Side-chain substitutions in a minibinder against a Sphingobacterium RNA polymerase

The target is an RNA polymerase from Sphingobacterium, possibly just one domain of it.

Target sequence: MESNQVESQIEHKILRCLKDGDMQAFSLVYNFYWDGLYTFALRLMKEESLAQDVLHDVFTELWARHKRLNIQSSLKDYLFICTKNRCFKLLGKLRRLNELEEHLLLDIAVEHDELSYKELSDQLDGLLARLPTKTRAIFIMSREDDLSYKQIAKKMNLSIKSVEYHISKVLNKLRKAL

Starting design: NERYEIIEKYFETLRELAKELIAKYNFSHRQISFMEVLLRIFKQYLESLNPDEISEEEFEKAEKLFKVIAELFQLIAQ

This is the structural model for those sequences.
């Protein structure tokens, strides 16, 4: 459709500007996606203050890493995955991760033309749930605490190669699910 | 360090400007949240600096970031 092609071209231009550190492009991305991401985060977190904290983290991190962005899929999908991961990180800290897995998937799928997102989210959740406890813990440490592989290895009493193996296993599964 | 203190003053200026604008205008939650994100971005840059050794390049980057954020605050107020 013609409108979809125009939106895709605009998104690619915005992504190029964002990677160049254009704060105006950052502002456009924020204002365009905020409502959808906030609604999604609020359903996961059930509390407005926690959802706001998630969004603040997501967009602050987007800016911090703008030069390193390698988004080969849509920016929308990237931001929803970031938001979901941040929600899971926060729920893990609150020891509430298991409370939301089942309800999250149903609620997300119903409210948007996010059928492709639901499929991605289901695959990611399935991957996380099927991971051995050690592998999942290593992945969460990498995401949640921003720990280097060396630091994770020390905490888990593992070699750096073992940490790399676990992370590579998760990343390979994620790559197949995208 | 004089450069570090100036950059801290930039951050305080942005905080005060955000407070003044919020008091003057009726912003949505999205707009208020964006101002908080922008303040967070500046604060993170400030926290990344060595207070005792601020290069000319680091100082110039702080000035550019200050100007852009201040402009965005004014744009939000429109």
């Amino acid at each position: 459709m013609e409108s979809n092609q125009v939106e895709s071209q605009i998104e690619h231009k915005i992504l190029r500007c964002l990677k160049d550190g254009d704060m105006q492009a950052f502002s456009l991305v924020y204002n365009f996606y905020w409502d959808g991401l906030y609604t999604f985060a609020l359903r996961l977190m059930k509390e407005e203050s926690l959802a706001q904290d998630v969004l603040h983290d997501v967009f602050t991190e987007l800016w911090a890493r703008h030069k390193r962005l390698n988004i080969q899929s849509s920016l929308k999908d990237y931001l929803f995955i970031c938001t979901k991961n941040r929600c899971f990180k926060l729920l893990g800290k609150l020891r509430r991760l298991n409370e939301l897995e089942e309800h999250l998937l149903l609620d997300i799928a119903v409210e948007h033309d996010e059928l492709s997102y639901k499929e991605l989210s289901d695959q990611l959740d399935g991957l996380l749930a099927r991971l051995p406890t050690k592998t999942r813990a290593i992945f969460i440490m990498s995401r949640e605490d921003d720990l280097s592989y060396k630091q994770i290895a020390k905490k888990m009493n593992l070699s750096i190669k073992s940490v790399e193996y676990h992370i590579s296993k998760v990343l390979n599964k994620l790559r197949k699910a995208l | 360090n004089e450069r570090y203190e100036i950059i801290e003053k930039y951050f305080e200026t942005l905080r005060e400007l955000a407070k003044e604008l919020i008091a003057k205008y009726n912003f949505s939650h999205r707009q208020i949240s964006f101002m908080e994100v922008l303040l967070r971005i500046f604060k993170q840059y400030l926290e990344s600096l060595n207070p005792d050794e601020i290069s000319e390049e680091e100082f110039e980057k702080a000035e550019k970031l200050f100007k852009v954020i201040a402009e965005l605050f004014q744009l939000i107020a429109q």

The structures and all effects on binding come from prediction, so they are plausible estimates and not measurements.

The 78-residue binder lays its second helix across a helical face of the target. Binder Phe34, Val37, Leu38 and Ile41 cover a largely hydrophobic patch formed by target Met23, Phe26, Tyr30, Phe59 and Trp63. Around them, binder Arg30 and Arg40 pair with target Asp35 and Asp57, and binder Ser33 hydrogen-bonds to target His56. From the binder's third helix, Val68 and Leu72 rest on target Met23. Each step makes substitutions in the template, the best design so far, and is compared with it.

Step 1. Ser33Leu is strongly disfavored by the calculation. The serine, in helix 2, lies against target Trp34 and hydrogen-bonds to target His56, whereas the variant has no reliable pose. Leucine cannot make that side-chain bond and may be too bulky for the space.

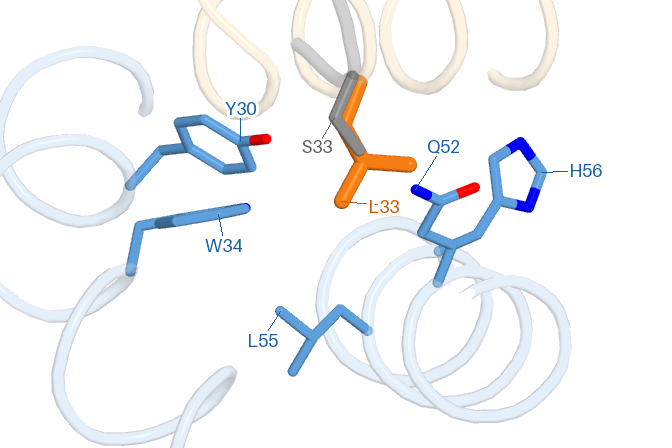
Ser33Leu near target Tyr30, Trp34 and His56, with the old side chain gray, the new one orange and target residues blue. These views use one predicted model apiece and draw its polar contacts as dashes; the text goes by what most predictions agree on, which may be fewer bonds.

Step 2. For Ile41Tyr, the predicted effect is large and negative. The isoleucine, farther along helix 2, contacts target Phe26 and Trp63. With tyrosine the model cannot place the binder confidently, perhaps because a long ring with a polar tip fits poorly between these aromatics.

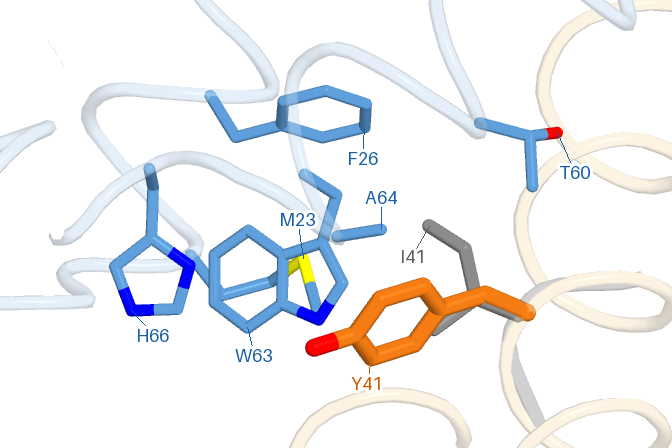
Ile41Tyr, laid onto the earlier pose, near target Phe26, Thr60 and Trp63.

Step 3. Arg30Lys is expected to enhance affinity. Both residues form a salt bridge with target Asp35, touch target Trp34 and make a backbone hydrogen bond to target Tyr30. Lysine gives up packing against Tyr30 but lies along target Asn31 and Asp35 and hydrogen-bonds to the Asn31 backbone. Its compact charged tip seems to suit this site, and Lys30 enters the template.

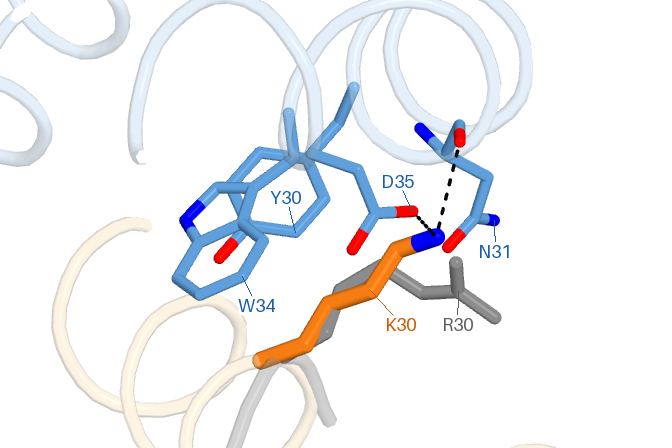
Arg30Lys with target Tyr30, Asn31, Trp34 and Asp35.

Step 4. Arg40Leu + Leu72Tyr is less likely to bind, by the model. Leu40 keeps the contact with target His56 and adds target Thr60, but loses the salt bridge to target Asp57. In helix 3, Tyr72 stays on target Met23 and gains a hydrogen bond to target Ser27. The lost charge pair may outweigh the gains, although the two substitutions cannot be judged separately.

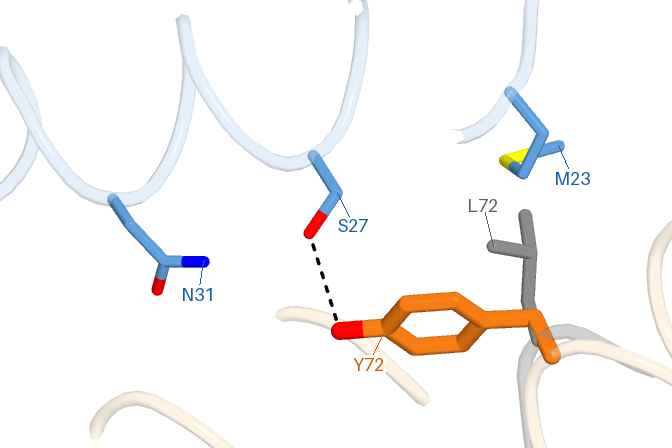
Leu72Tyr, with the old binder laid onto the new pose, near target Met23 and Ser27.

Step 5. With Phe34Leu, predicted affinity falls sharply. The phenylalanine, in helix 2, spreads across target Phe26, Ser27 and Tyr30, and the variant finds no dependable pose. Leucine is also hydrophobic, but probably lacks the broad, flat surface needed here.

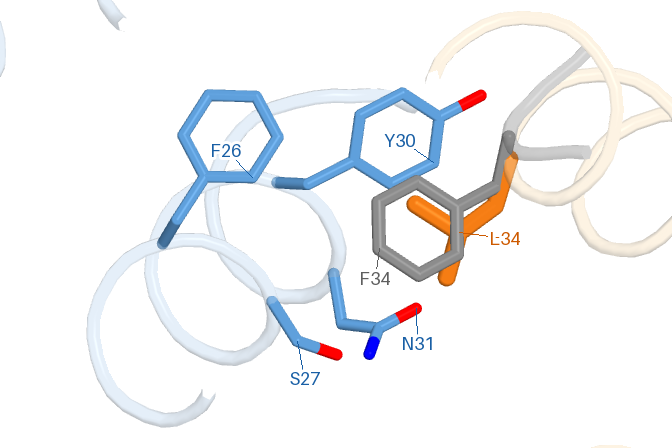
Phe34Leu with target Phe26, Ser27 and Tyr30.

Step 6. The calculation heavily disfavors Lys30Arg + Phe34Leu. The pair undoes step 3 and removes the ring that covers target Phe26, Ser27 and Tyr30, and the binder's placement is again uncertain. Phe34Leu alone is enough to do this, so restoring arginine evidently offers no rescue.

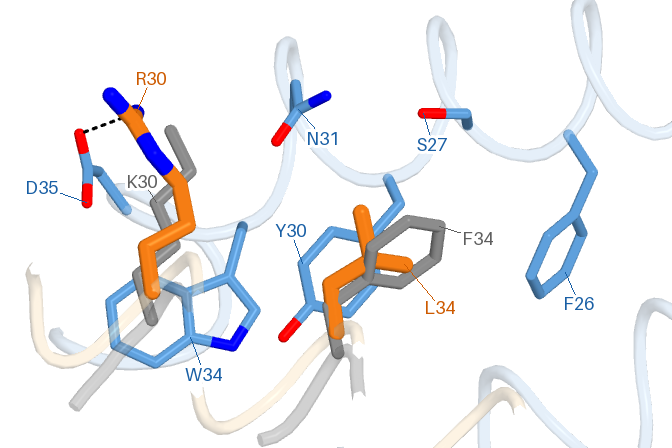
Lys30Arg + Phe34Leu near target Phe26, Tyr30, Trp34 and Asp35.

Step 7. Val37Pro is far less likely to bind, by the model. Valine sits at the center of the interface against target Phe26, His56 and Phe59, and no convincing complex emerges with proline. Lacking a backbone NH, proline probably distorts the helix that carries most of the contacts.

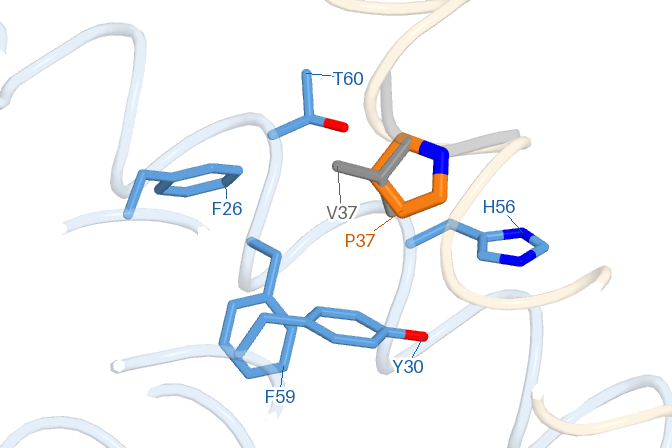
Val37Pro, laid onto the earlier pose, near target Phe26, His56 and Phe59.

Step 8. Phe34Tyr is expected to reduce affinity greatly. The ring still covers target Phe26, Ser27 and Tyr30 and even gains a hydrogen bond to Ser27, while binder Leu38 loses touch with target Met23. These contacts do not explain so large an effect, though burying a hydroxyl may be costly.

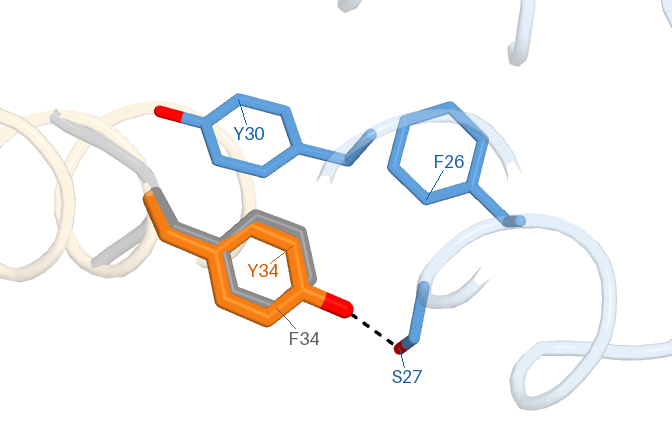
Phe34Tyr with target Phe26, Ser27 and Tyr30.

Step 9. Val68Ala is favored by the calculation. The smaller side chain in helix 3 still touches target Met23. Meanwhile binder Leu38 shifts from Met23 to target Phe26, and binder Leu72 reaches target Ser27. Removing bulk may let the helices settle more comfortably on the target. Ala68 is carried forward.

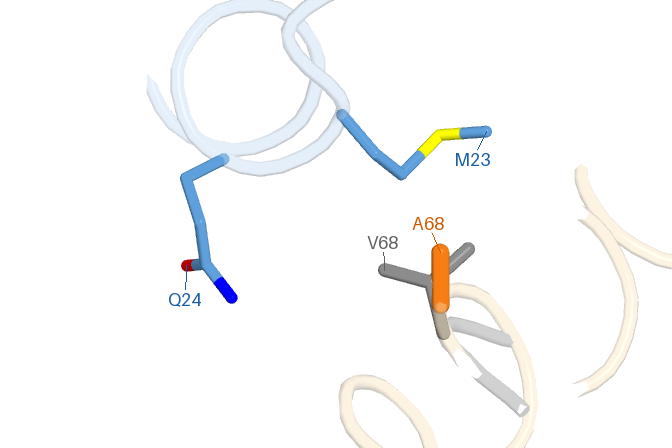
Val68Ala beside target Met23 and Gln24.

Step 10. The predicted effect of Leu38Phe + Ala68Ile is strongly negative. Phe38, in helix 2, contacts target Met23 as well as Phe26, and Ile68 remains on Met23, but binder Phe34 loses its contact with Phe26. Two larger side chains may crowd this corner, though neither can be blamed individually.

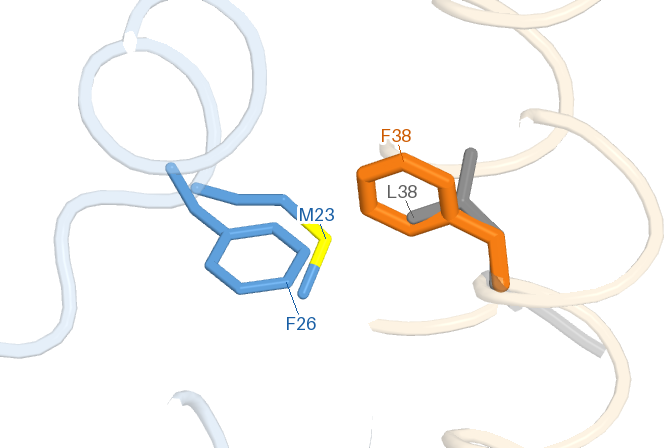
Leu38Phe with target Met23 and Phe26.

Step 11. Gln44Lys leaves predicted affinity about the same. Late in helix 2, glutamine only grazes target Thr60, while lysine lies more fully against it. This peripheral contact seems to be worth little, and the template keeps glutamine.

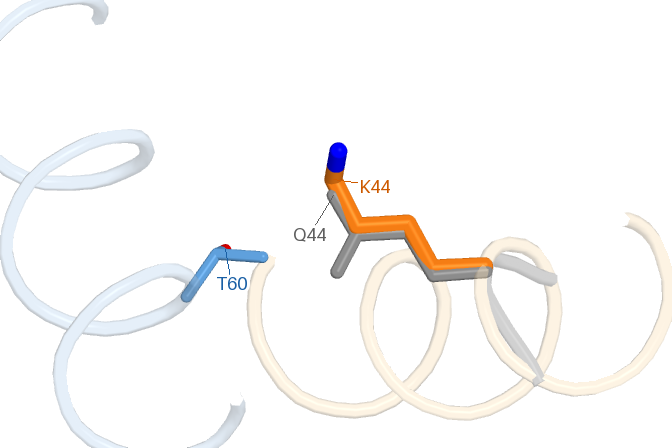
Gln44Lys beside target Thr60.

Step 12. Phe34Leu, now on the template containing Ala68, is disfavored by the calculation. This time there is a pose to inspect: leucine keeps its packing and backbone hydrogen bond with target Tyr30, but no longer reaches target Phe26 or Ser27. That supports the idea that it covers too little surface.

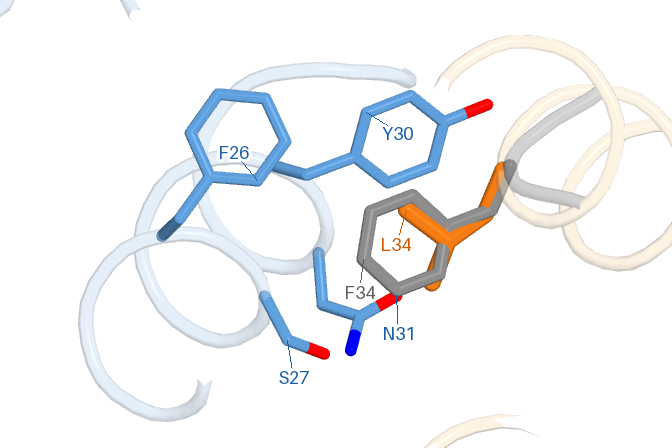
Phe34Leu near target Phe26, Ser27 and Tyr30.

Step 13. On the same template, Phe34Tyr has a large negative predicted effect. Phenylalanine's fit against target Phe26, Ser27 and Tyr30 gives way to an uncertain pose. Together with step 8, this suggests that the site tolerates a ring poorly once it carries a hydroxyl.

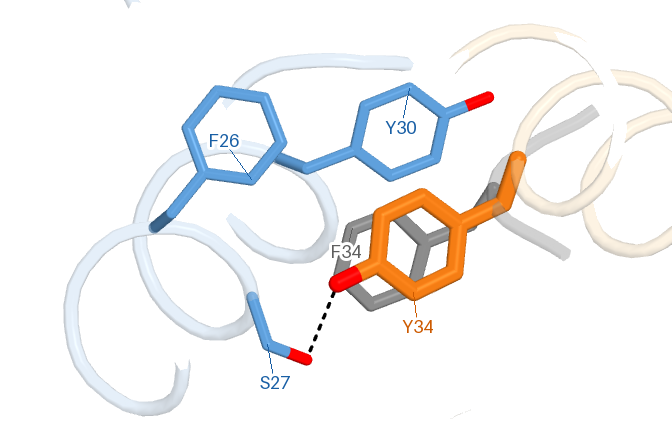
Phe34Tyr near target Phe26, Ser27 and Tyr30.

Step 14. Leu72Glu is more likely to bind, by the model. Glutamate keeps the contact with target Met23, replaces packing on target Ser27 with a hydrogen bond, and forms a salt bridge with target Arg175. Binder Leu38 also regains Met23. This edge of the interface appears to suit a side chain with a nonpolar stem and a charged tip, and the template takes Glu72.

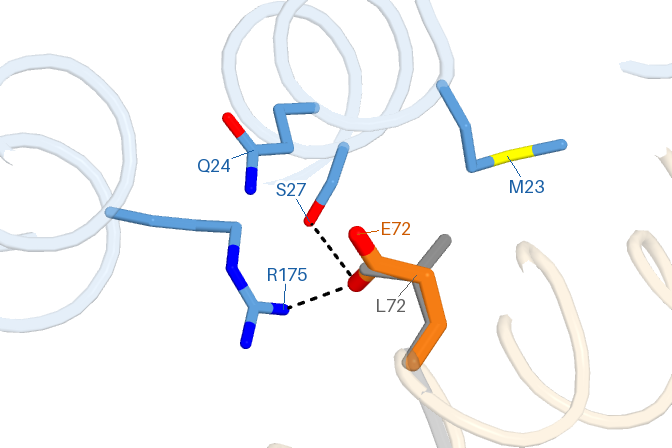
Leu72Glu, with the old binder laid onto the new pose, near target Met23, Ser27 and Arg175.

Step 15. For His29Ile + Gln44Lys, the predicted effect is positive. Early in helix 2, histidine only brushes target Gln52, whereas isoleucine packs against both Gln52 and target Trp34. Lys44 trades faint contacts with target Thr60 and Ala64 for a salt bridge to target Glu61. Step 11 hints that the new hydrophobic contact matters more, but Ile29 is not tested alone. Both substitutions are kept.

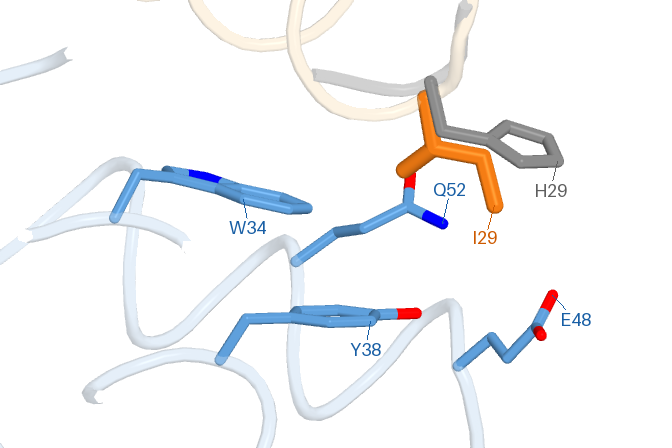
His29Ile with target Trp34, Tyr38 and Gln52.

Step 16. The calculation is essentially indifferent to Lys44Ser. Serine loses the salt bridge to target Glu61 and makes no lasting contact of its own. That bridge therefore seems dispensable, which points further toward Ile29 as the source of the previous gain. Lys44 stays in the template.

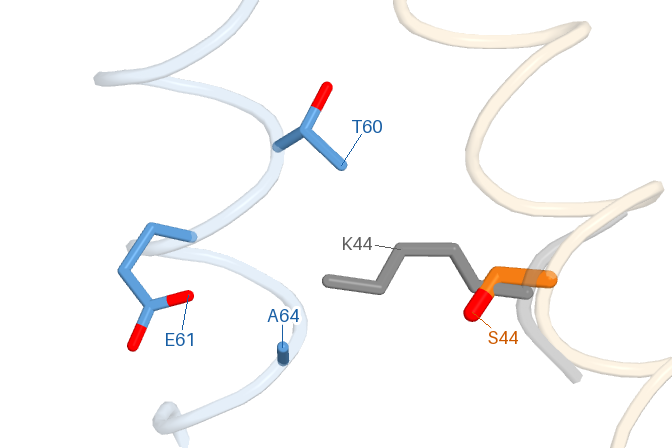
Lys44Ser near target Thr60, Glu61 and Ala64.

Step 17. Lys30Ile + Phe34Leu is expected to reduce affinity substantially. Ile30 touches target Tyr30 and Trp34 but loses the salt bridge to target Asp35 and the hydrogen bonds, while Leu34 again reaches only Tyr30. Binder Ile29 also loses target Gln52. Phe34Leu is already disfavored alone, so the cost of removing the charge remains uncertain.

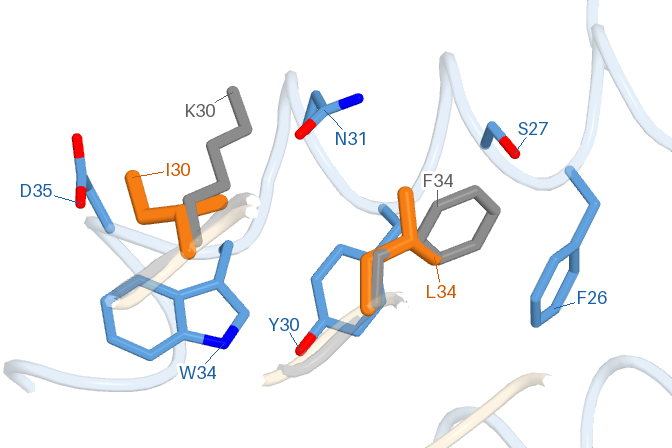
Lys30Ile + Phe34Leu, with the old binder laid onto the new pose, near target Phe26, Tyr30, Trp34 and Asp35.

Step 18. By the model, Phe34Tyr + Val37Leu is much less likely to bind. Tyr34 again hydrogen-bonds to target Ser27. Leu37 keeps target Phe26 and Phe59 but exchanges target His56 for Tyr30 and Thr60, and binder Ser33 now bonds to His56 through the backbone instead. The larger residues may displace the helix, but tyrosine's earlier results could account for the outcome without any fault in Leu37.

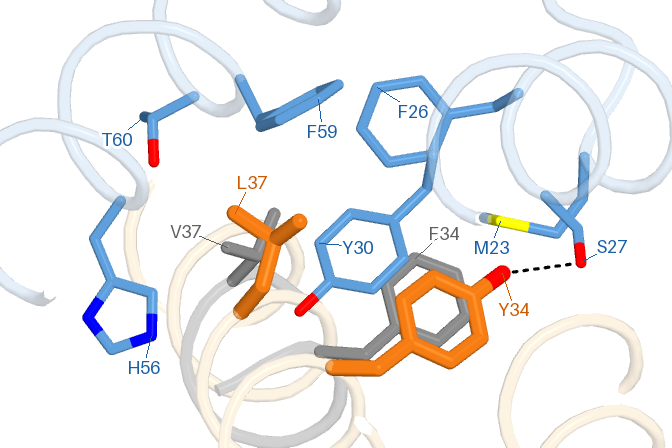
Phe34Tyr + Val37Leu near target Phe26, Ser27, Tyr30, His56 and Phe59.

The best design overall is the template from step 15, carrying His29Ile + Arg30Lys + Gln44Lys + Val68Ala + Leu72Glu. The calculation favors it strongly over the start and is confident of its interface. In this model Glu72 retains target Met23 and Ser27, though the bridge to Arg175 is not evident, and binder Lys61 lies near the like-charged target Lys67.

Final design: NERYEIIEKYFETLRELAKELIAKYNFSIKQISFMEVLLRIFKKYLESLNPDEISEEEFEKAEKLFKAIAEEFQLIAQ

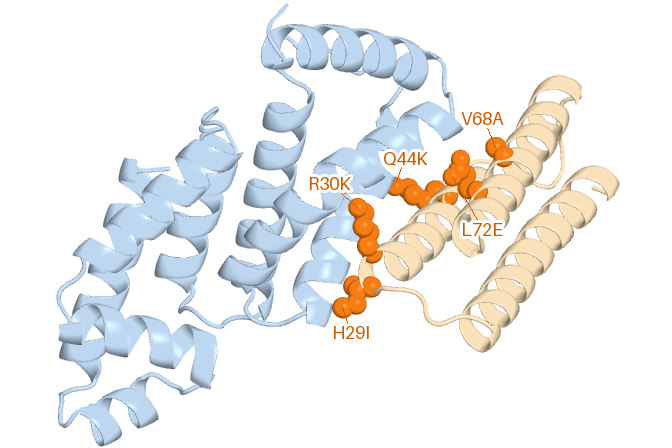
The final complex, with the target pale blue, the binder pale orange and the side chains that differ from the start as orange spheres.

What the predictions favor for this target is a closely fitted hydrophobic center on an unbroken helix. Binder position 34 is best as phenylalanine, over target Phe26, Ser27 and Tyr30. Val37, Leu38 and Ile41 complete the center against target Met23, Phe26, Phe59 and Trp63, with a small residue at binder position 68 beside Met23.

Around that center, the predictions favor lysine at binder position 30 for target Asn31 and Asp35, serine at 33 for target His56, and glutamate at 72 for target Met23 and Ser27. Less certainly, they favor isoleucine at 29 against target Trp34 and arginine at 40 opposite target Asp57. Position 44 accepts several polar residues.

The substitutions to avoid, by the model, are leucine or tyrosine at 34, leucine at 33, proline at 37, tyrosine at 41, and added bulk at 38 and 68 together. An extra hydrogen bond or salt bridge does not by itself ensure better predicted binding.